The target is an immunoglobulin domain-containing protein from Cyprinoidei.

Target sequence: MKRKSVKEGESVTLDPGVRNPDDVMRWYFKDILIAKITGDQSQICTDVQCEERFRDRLKLDKKTGSLTIMNIRDTDTGLYELQFSICRFSIIRSFCVSDTAWIRLQLPAHREL

Starting minibinder sequence: SNYVRINLTFDKETKEATVTMPDGNRSTILIVPAKKEPDFEMFMSKKDAEEFLKMSKEEQAKQVQKFLDKLQ

Predicted structure:
């Protein structure tokens, strides 16, 4: 799990570390799908739950798969998960986004597969 | 959970990964070349695992190798 500290009102970028153009990448926040990349196509916040929480504060870099959360609110803290899929196989990478004041006292639950 | 974790073990001397479905089914034990020890865990939906288990050993190995090649 990677830990990210950010101050309220700033931006944080979550980097998957590797990008394969043939893969499907899905970003989740607390089990809500917030971004998806399939080949050259990308989708951000197509779910009502995502729109209500983030509106237009998410950016997705199709080349790297990186997700940026802008103007961080304390409600944006928590577990972000990247599901990286090729054919029928997947891997999961997890990111814990915390307010700087909370980083040492808060551990998120892992997303169960 | 609707997913199963795929067990990977790596032999540093032979540069081979052993791929085992955790359901204990012997038909899912595969040995495939790997350039380096995998630093990730693999998963499959239960539906995909059922379909995968019906494949021949040759097809199973091809699919696992394709996946590993893209991540190594």
């Amino acid at each position: 799990m990677k830990r990210k500290s950010v101050k309220e009102g700033e931006s944080v970028t979550l980097d998957p570390g590797v990008r394969n153009p043939d893969d499907v990448m899905r970003w989740y926040f607390k089990d809500i799908l917030i971004a998806k990349i399939t080949g050259d196509q990308s989708q951000i916040c197509t779910d009502v739950q995502c729109e209500e929480r983030f509106r237009d504060r998410l950016k997705l870099d199709k080349k790297t798969g990186s997700l940026t959360i802008m103007n961080i609110r304390d409600t944006d803290t928590g577990l972000y998960e990247l599901q990286f899929s090729i054919c029928r196989f997947s891997i999961i990478r997890s990111f814990c986004v915390s307010d700087t004041a909370w980083i040492r006292l808060q551990l998120p639950a892992h997303r169960e597969l | 959970s609707n997913y199963v974790r795929i067990n990977l073990t790596f032999d540093k001397e032979t540069k081979e990964a052993t791929v085992t479905m955790p359901d204990g089914n012997r038909s899912t034990i595969l040995i495939v070349p790997a350039k380096k020890e995998p630093d990730f865990e693999m998963f499959m939906s239960k539906k995909d695992a059922e379909e995968f288990l019906k494949m021949s050993k040759e097809e199973q190995a091809k699919q696992v190798q394709k996946f590993l090649d893209k991540l190594q």

All structures and binding changes described here are computed predictions, not measurements.

## Candidate 1: Q63E

Q63, in the binder's second helix, hydrogen-bonds to target R88. Predicted engagement of the target by the Q63E variant persists essentially unchanged. The glutamate forms a salt bridge with R88, apparently an even trade between two exposed polar contacts. The mutation is not kept.

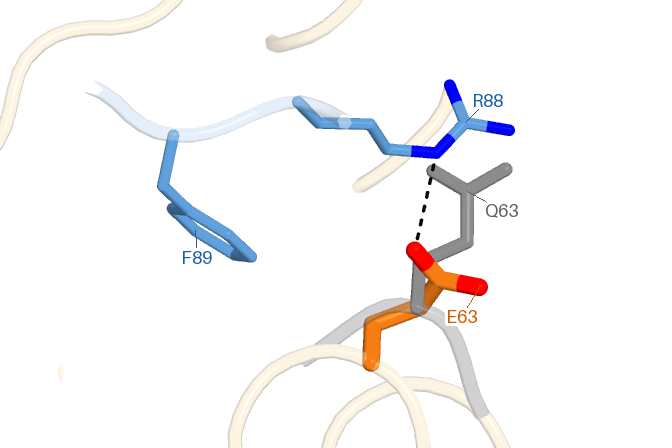
Q63E beside target R88 and F89, with the old side chain gray, the new one orange and target residues blue. These views use one predicted model apiece and draw its polar contacts as dashes; a bond that most other predictions lack is treated as absent in the text.

## Candidate 2: M44S

M44, on the binder's fifth strand, lies against target F89. When M44S is modeled, the complex is destabilized. No reliable placement of the binder emerges, and serine is probably too short and polar to cover the aromatic ring.

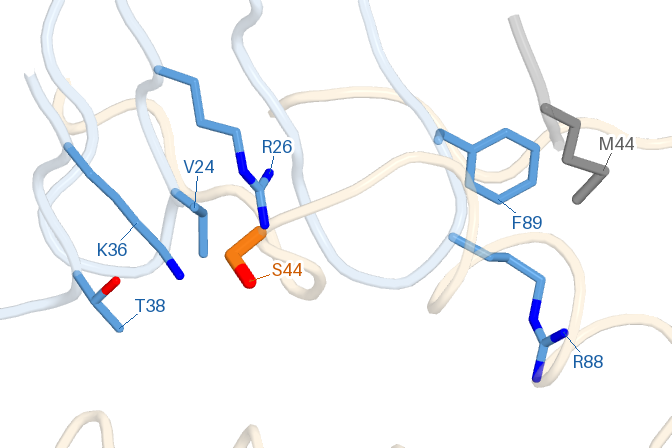
M44S laid onto the earlier design's pose, with target residues including R88 and F89.

## Candidate 3: M44K

The same methionine, beside target F89, becomes lysine. With M44K present, the binder's hold is expected to loosen. The pose is again uncertain. Lysine restores length but brings a positive charge near target R88 and F89, suggesting that reach alone is insufficient.

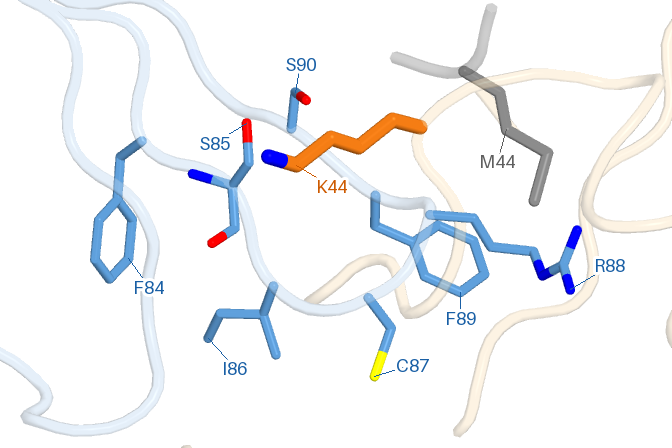
M44K laid onto the earlier design's pose, with target F84 through S90.

## Candidate 4: S1K+F40Y

Binder S1 hydrogen-bonds to the backbone of target L113, while the binder's loop residue F40 rests on target I91. With S1K+F40Y, the binder is predicted to hold the target less firmly. The model cannot place it with confidence, and neither the added charge nor the added hydroxyl can be singled out.

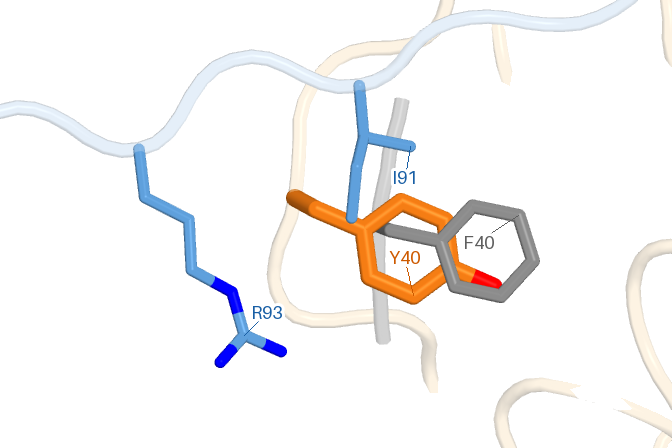
F40Y beside target I91 and R93.

## Candidate 5: M44D

Aspartate replaces the binder methionine that covers target F89. As a result of M44D, predicted affinity is lost. No dependable pose is found. Although a negative charge might seem to complement target R88, the position appears to need nonpolar surface more.

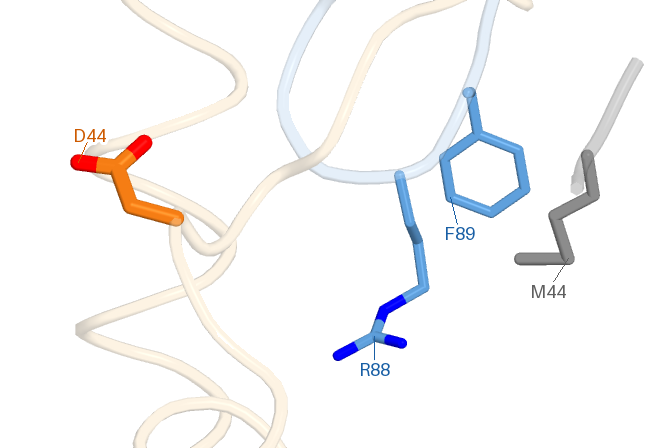
M44D laid onto the earlier design's pose, with target R88 and F89.

## Candidate 6: T9V+Q63E

T9, on the binder's second strand, has no lasting contact with the target, and Q63 hydrogen-bonds to target R88. Predicted engagement by the T9V+Q63E variant intensifies greatly, making it the best design so far.

E63 again forms a salt bridge with R88, while V9 stays off the interface. Since Q63E alone was neutral, the gain depends on T9V, by itself or in concert with E63. The contacts do not explain it, though valine favors strands and may steady the binder's fold.

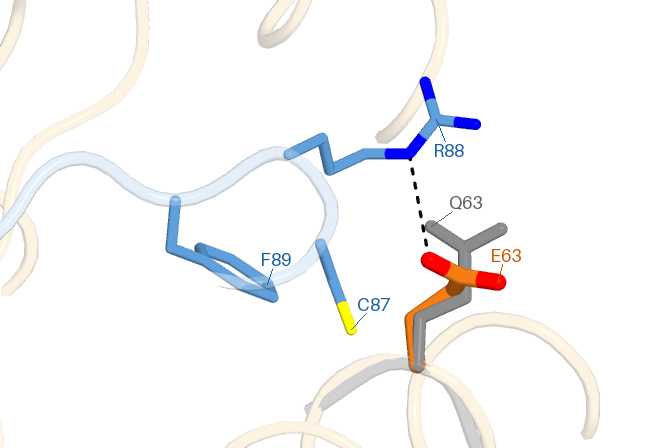
Q63E, with the old binder laid onto the new pose, near target C87, R88 and F89.

## Candidate 7: D39Q

In the best design so far, the binder's loop residue D39 forms a salt bridge with target R93. When D39Q is modeled, the complex is strongly destabilized. Its geometry becomes uncertain. Glutamine can hydrogen-bond but is neutral, so this basic patch likely calls for a negative charge.

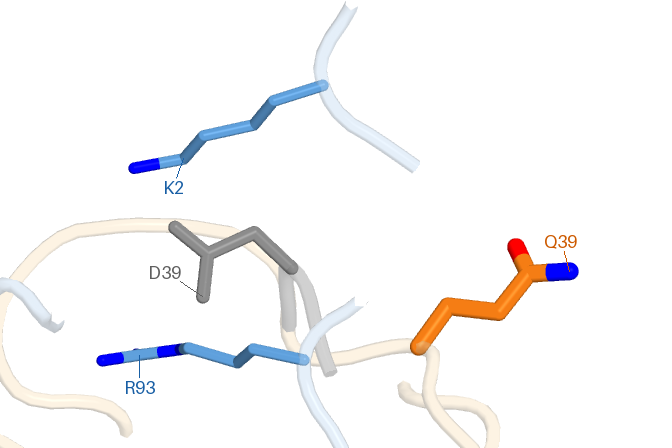
D39Q laid onto the earlier design's pose, with target K2 and R93.

## Candidate 8: D48W+K70L

D48, in the binder's first helix, touches target R88, and K70, in the second, touches target I86. Provided D48W+K70L is present, the predicted hold loosens.

Both new side chains keep those partners. Binder Y3 and F43 gain packing against target S90, and binder L71 gains a backbone hydrogen bond to target R93. However, R88 loses its salt bridge with binder E63 and its contact with M44, and L71 leaves I86. These losses may outweigh the gains, but neither mutation is tested alone.

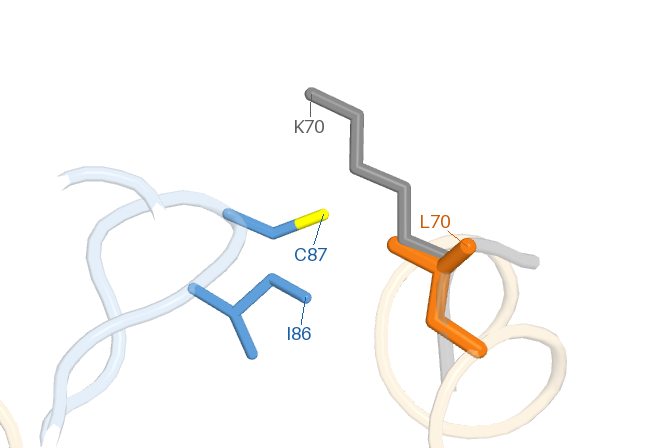
K70L beside target I86 and C87.

## Candidate 9: E41Y+M42N

On the binder's fifth strand, E41 pairs backbone to backbone with target I92, and M42 contacts target F89. With E41Y+M42N, the modeled binder holds the target far less firmly. It finds no trustworthy pose. Disturbed strand pairing or lost nonpolar cover for F89 could be responsible, and the two effects cannot be separated.

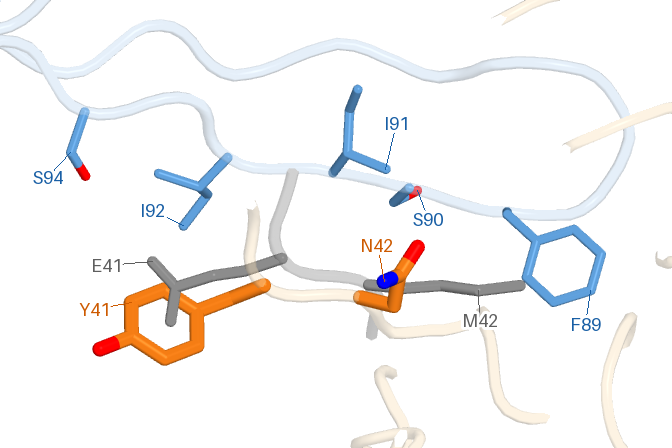
E41Y+M42N with target F89, S90, I91, I92 and S94.

## Candidate 10: F40N

Binder F40 lays its ring against target I91. As a result of F40N, much predicted affinity is lost. The binder's placement is unresolved, plausibly because a small amide cannot shield isoleucine from water as a phenyl ring does.

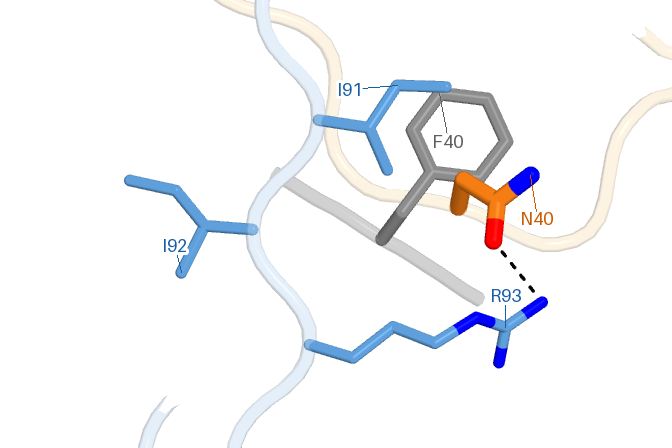
F40N beside target I91, I92 and R93.

## Candidate 11: M44Q

Binder M44 now contacts both R88 and F89 of the target. Predicted engagement by the M44Q variant wanes sharply, and no convincing pose results. Glutamine is uncharged and close to methionine in size, so the likely fault shared by all four replacements is polarity.

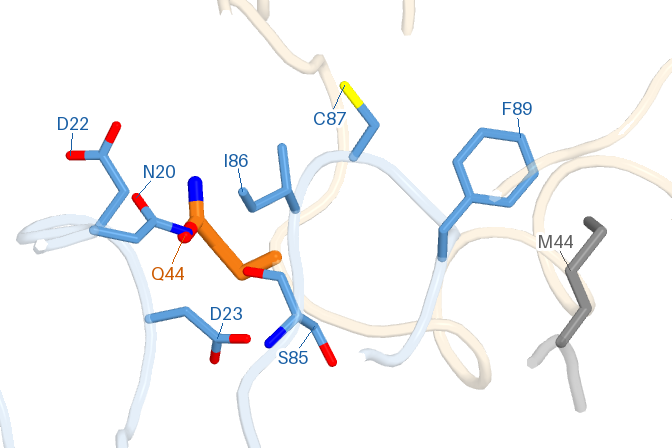
M44Q laid onto the earlier design's pose, with target residues including I86, C87 and F89.

## Candidate 12: I31T

I31, on the binder's fourth strand, makes no persistent target contact. When I31T is modeled, the complex is stabilized, and the mutation joins T9V+Q63E in the best design so far. T31 also stays clear of the target, but binder F52 now meets target R88 and binder E63 meets target F89. The effect is presumably indirect, perhaps a small shift in how the helices sit.

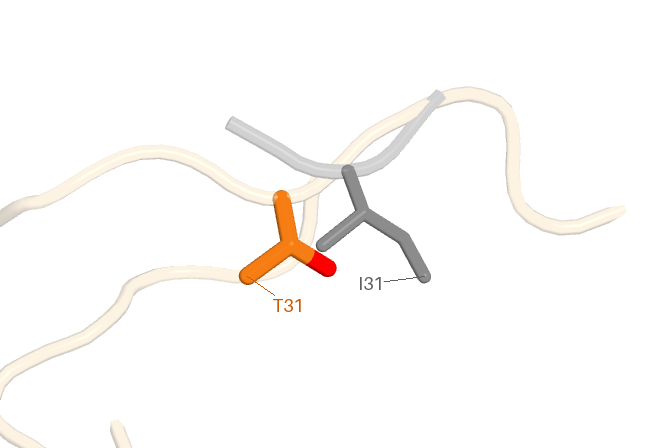
I31T, with no target residue close enough to be drawn.

## Candidate 13: K66M

K66, in the binder's second helix, leans on target C87. Provided K66M is present, the predicted hold stays about the same. Methionine only grazes C87, and binder D48 gains a backbone hydrogen bond with target R88. This peripheral contact seems to matter little, and K66 is retained.

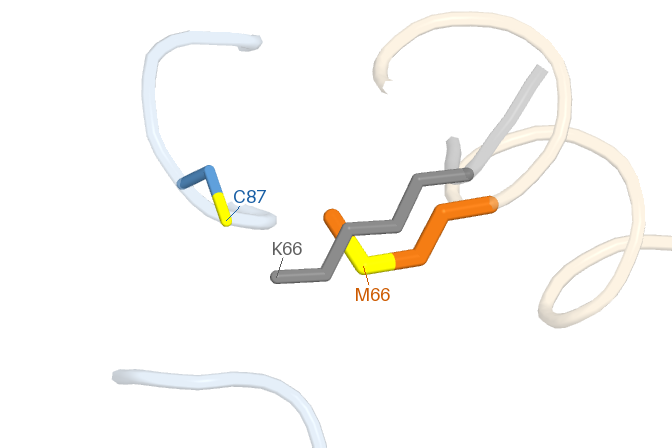
K66M beside target C87.

## Candidate 14: S1Y

By now, the binder's terminal S1 has no regular partner on the target. With S1Y, the binder is expected to hold the target less firmly. Tyrosine finds no partner either. Binder F40 gains contact with target R93, and binder E41 is no longer close to the like-charged target E81. Both changes look helpful, so the contacts leave the decline unexplained.

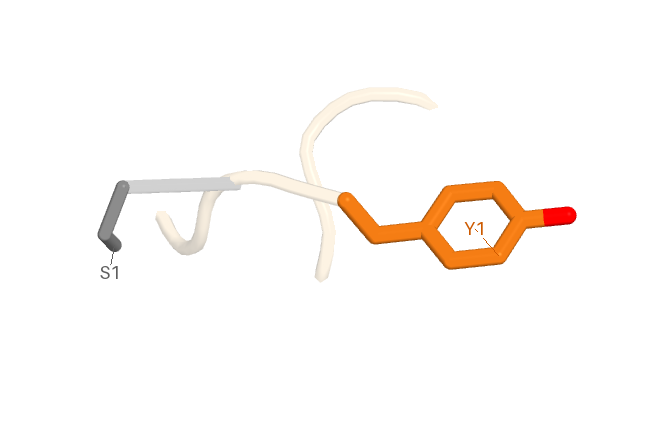
S1Y, with the old binder laid onto the new pose and no target residue near enough to be drawn.

## Candidate 15: F67A

F67, in the binder's second helix, contacts target I86, F89 and I91. As a result of F67A, predicted affinity is gained, and this becomes the best design so far.

Alanine still touches I86 and F89. Binder M42 takes up the contact with I91 and binder F40 reaches target R93, although binder D48 loses a salt bridge with target R88. Removing the bulky ring may let the binder's strand settle closer to the target.

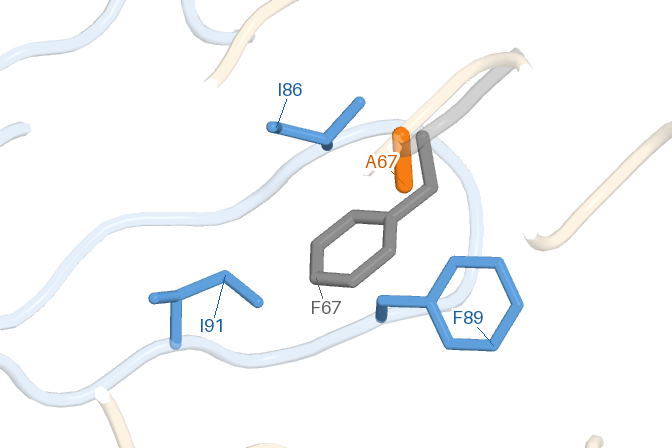
F67A with target I86, F89 and I91.

## Candidate 16: L71W

L71, near the binder's C-terminus, nestles against target F84, I86 and I91. Predicted engagement by the L71W variant wanes. Tryptophan lies instead against target G17, V18 and R93. Binder D48 regains its salt bridge with target R88, but binder D39 loses one with target K2. The indole is probably too large for the patch that leucine fills, and the mutation is not kept.

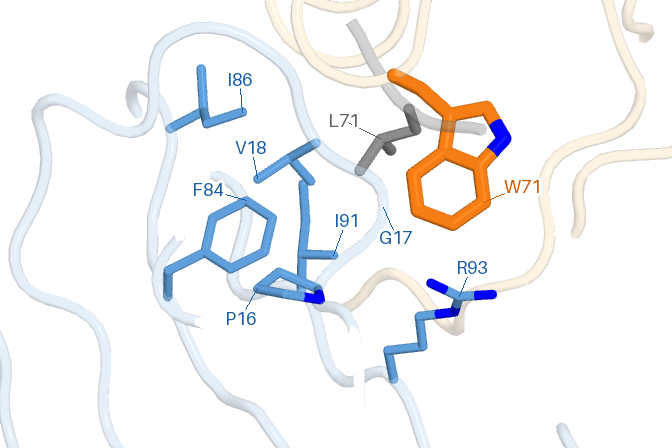
L71W among target residues including G17, V18, F84, I86, I91 and R93.

## What the predictions favor

The best design overall carries T9V+I31T+Q63E+F67A. It has a confidently modeled interface and is predicted to bind far better than the starting design.

Final sequence: SNYVRINLVFDKETKEATVTMPDGNRSTILTVPAKKEPDFEMFMSKKDAEEFLKMSKEEQAKEVQKALDKLQ

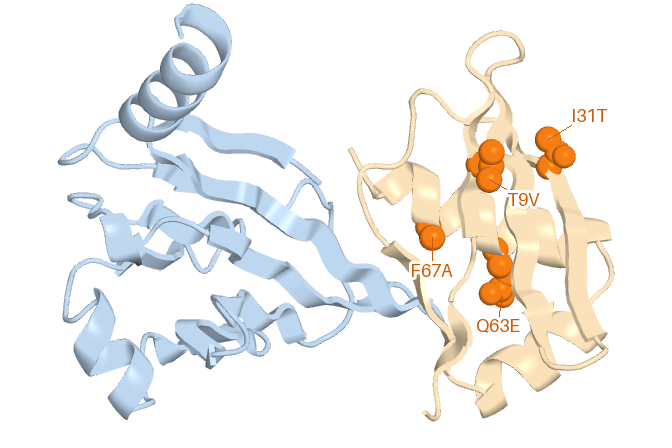
The final complex, with the target pale blue, the binder pale orange and side chains that differ from the start as orange spheres.

The predictions favor a binder that pairs a strand with the target, through backbone hydrogen bonds from binder E41 and F43 to target I92 and S90, and covers the hydrophobic surface of target F84, I86, F89 and I91. That cover comes chiefly from phenylalanine at binder position 40, methionines at 42 and 44, and leucine at 71. Fit appears to count for more than bulk: alanine is preferred to phenylalanine at 67, and leucine to tryptophan at 71.

Around this core, the target's basic residues are met by acidic ones. Binder D39 pairs with target K2 and R93, and appears to need its charge. Binder E51 and E63 pair with target R88, though Q63E alone brings no predicted gain. Away from the interface, the models prefer valine at binder position 9 and threonine at 31.

The changes to avoid are polar or charged side chains at binder position 44, asparagine at 40, neutralizing D39, tryptophan at 71 and tyrosine at 1. The combinations S1K+F40Y, D48W+K70L and E41Y+M42N are also disfavored, though only as pairs.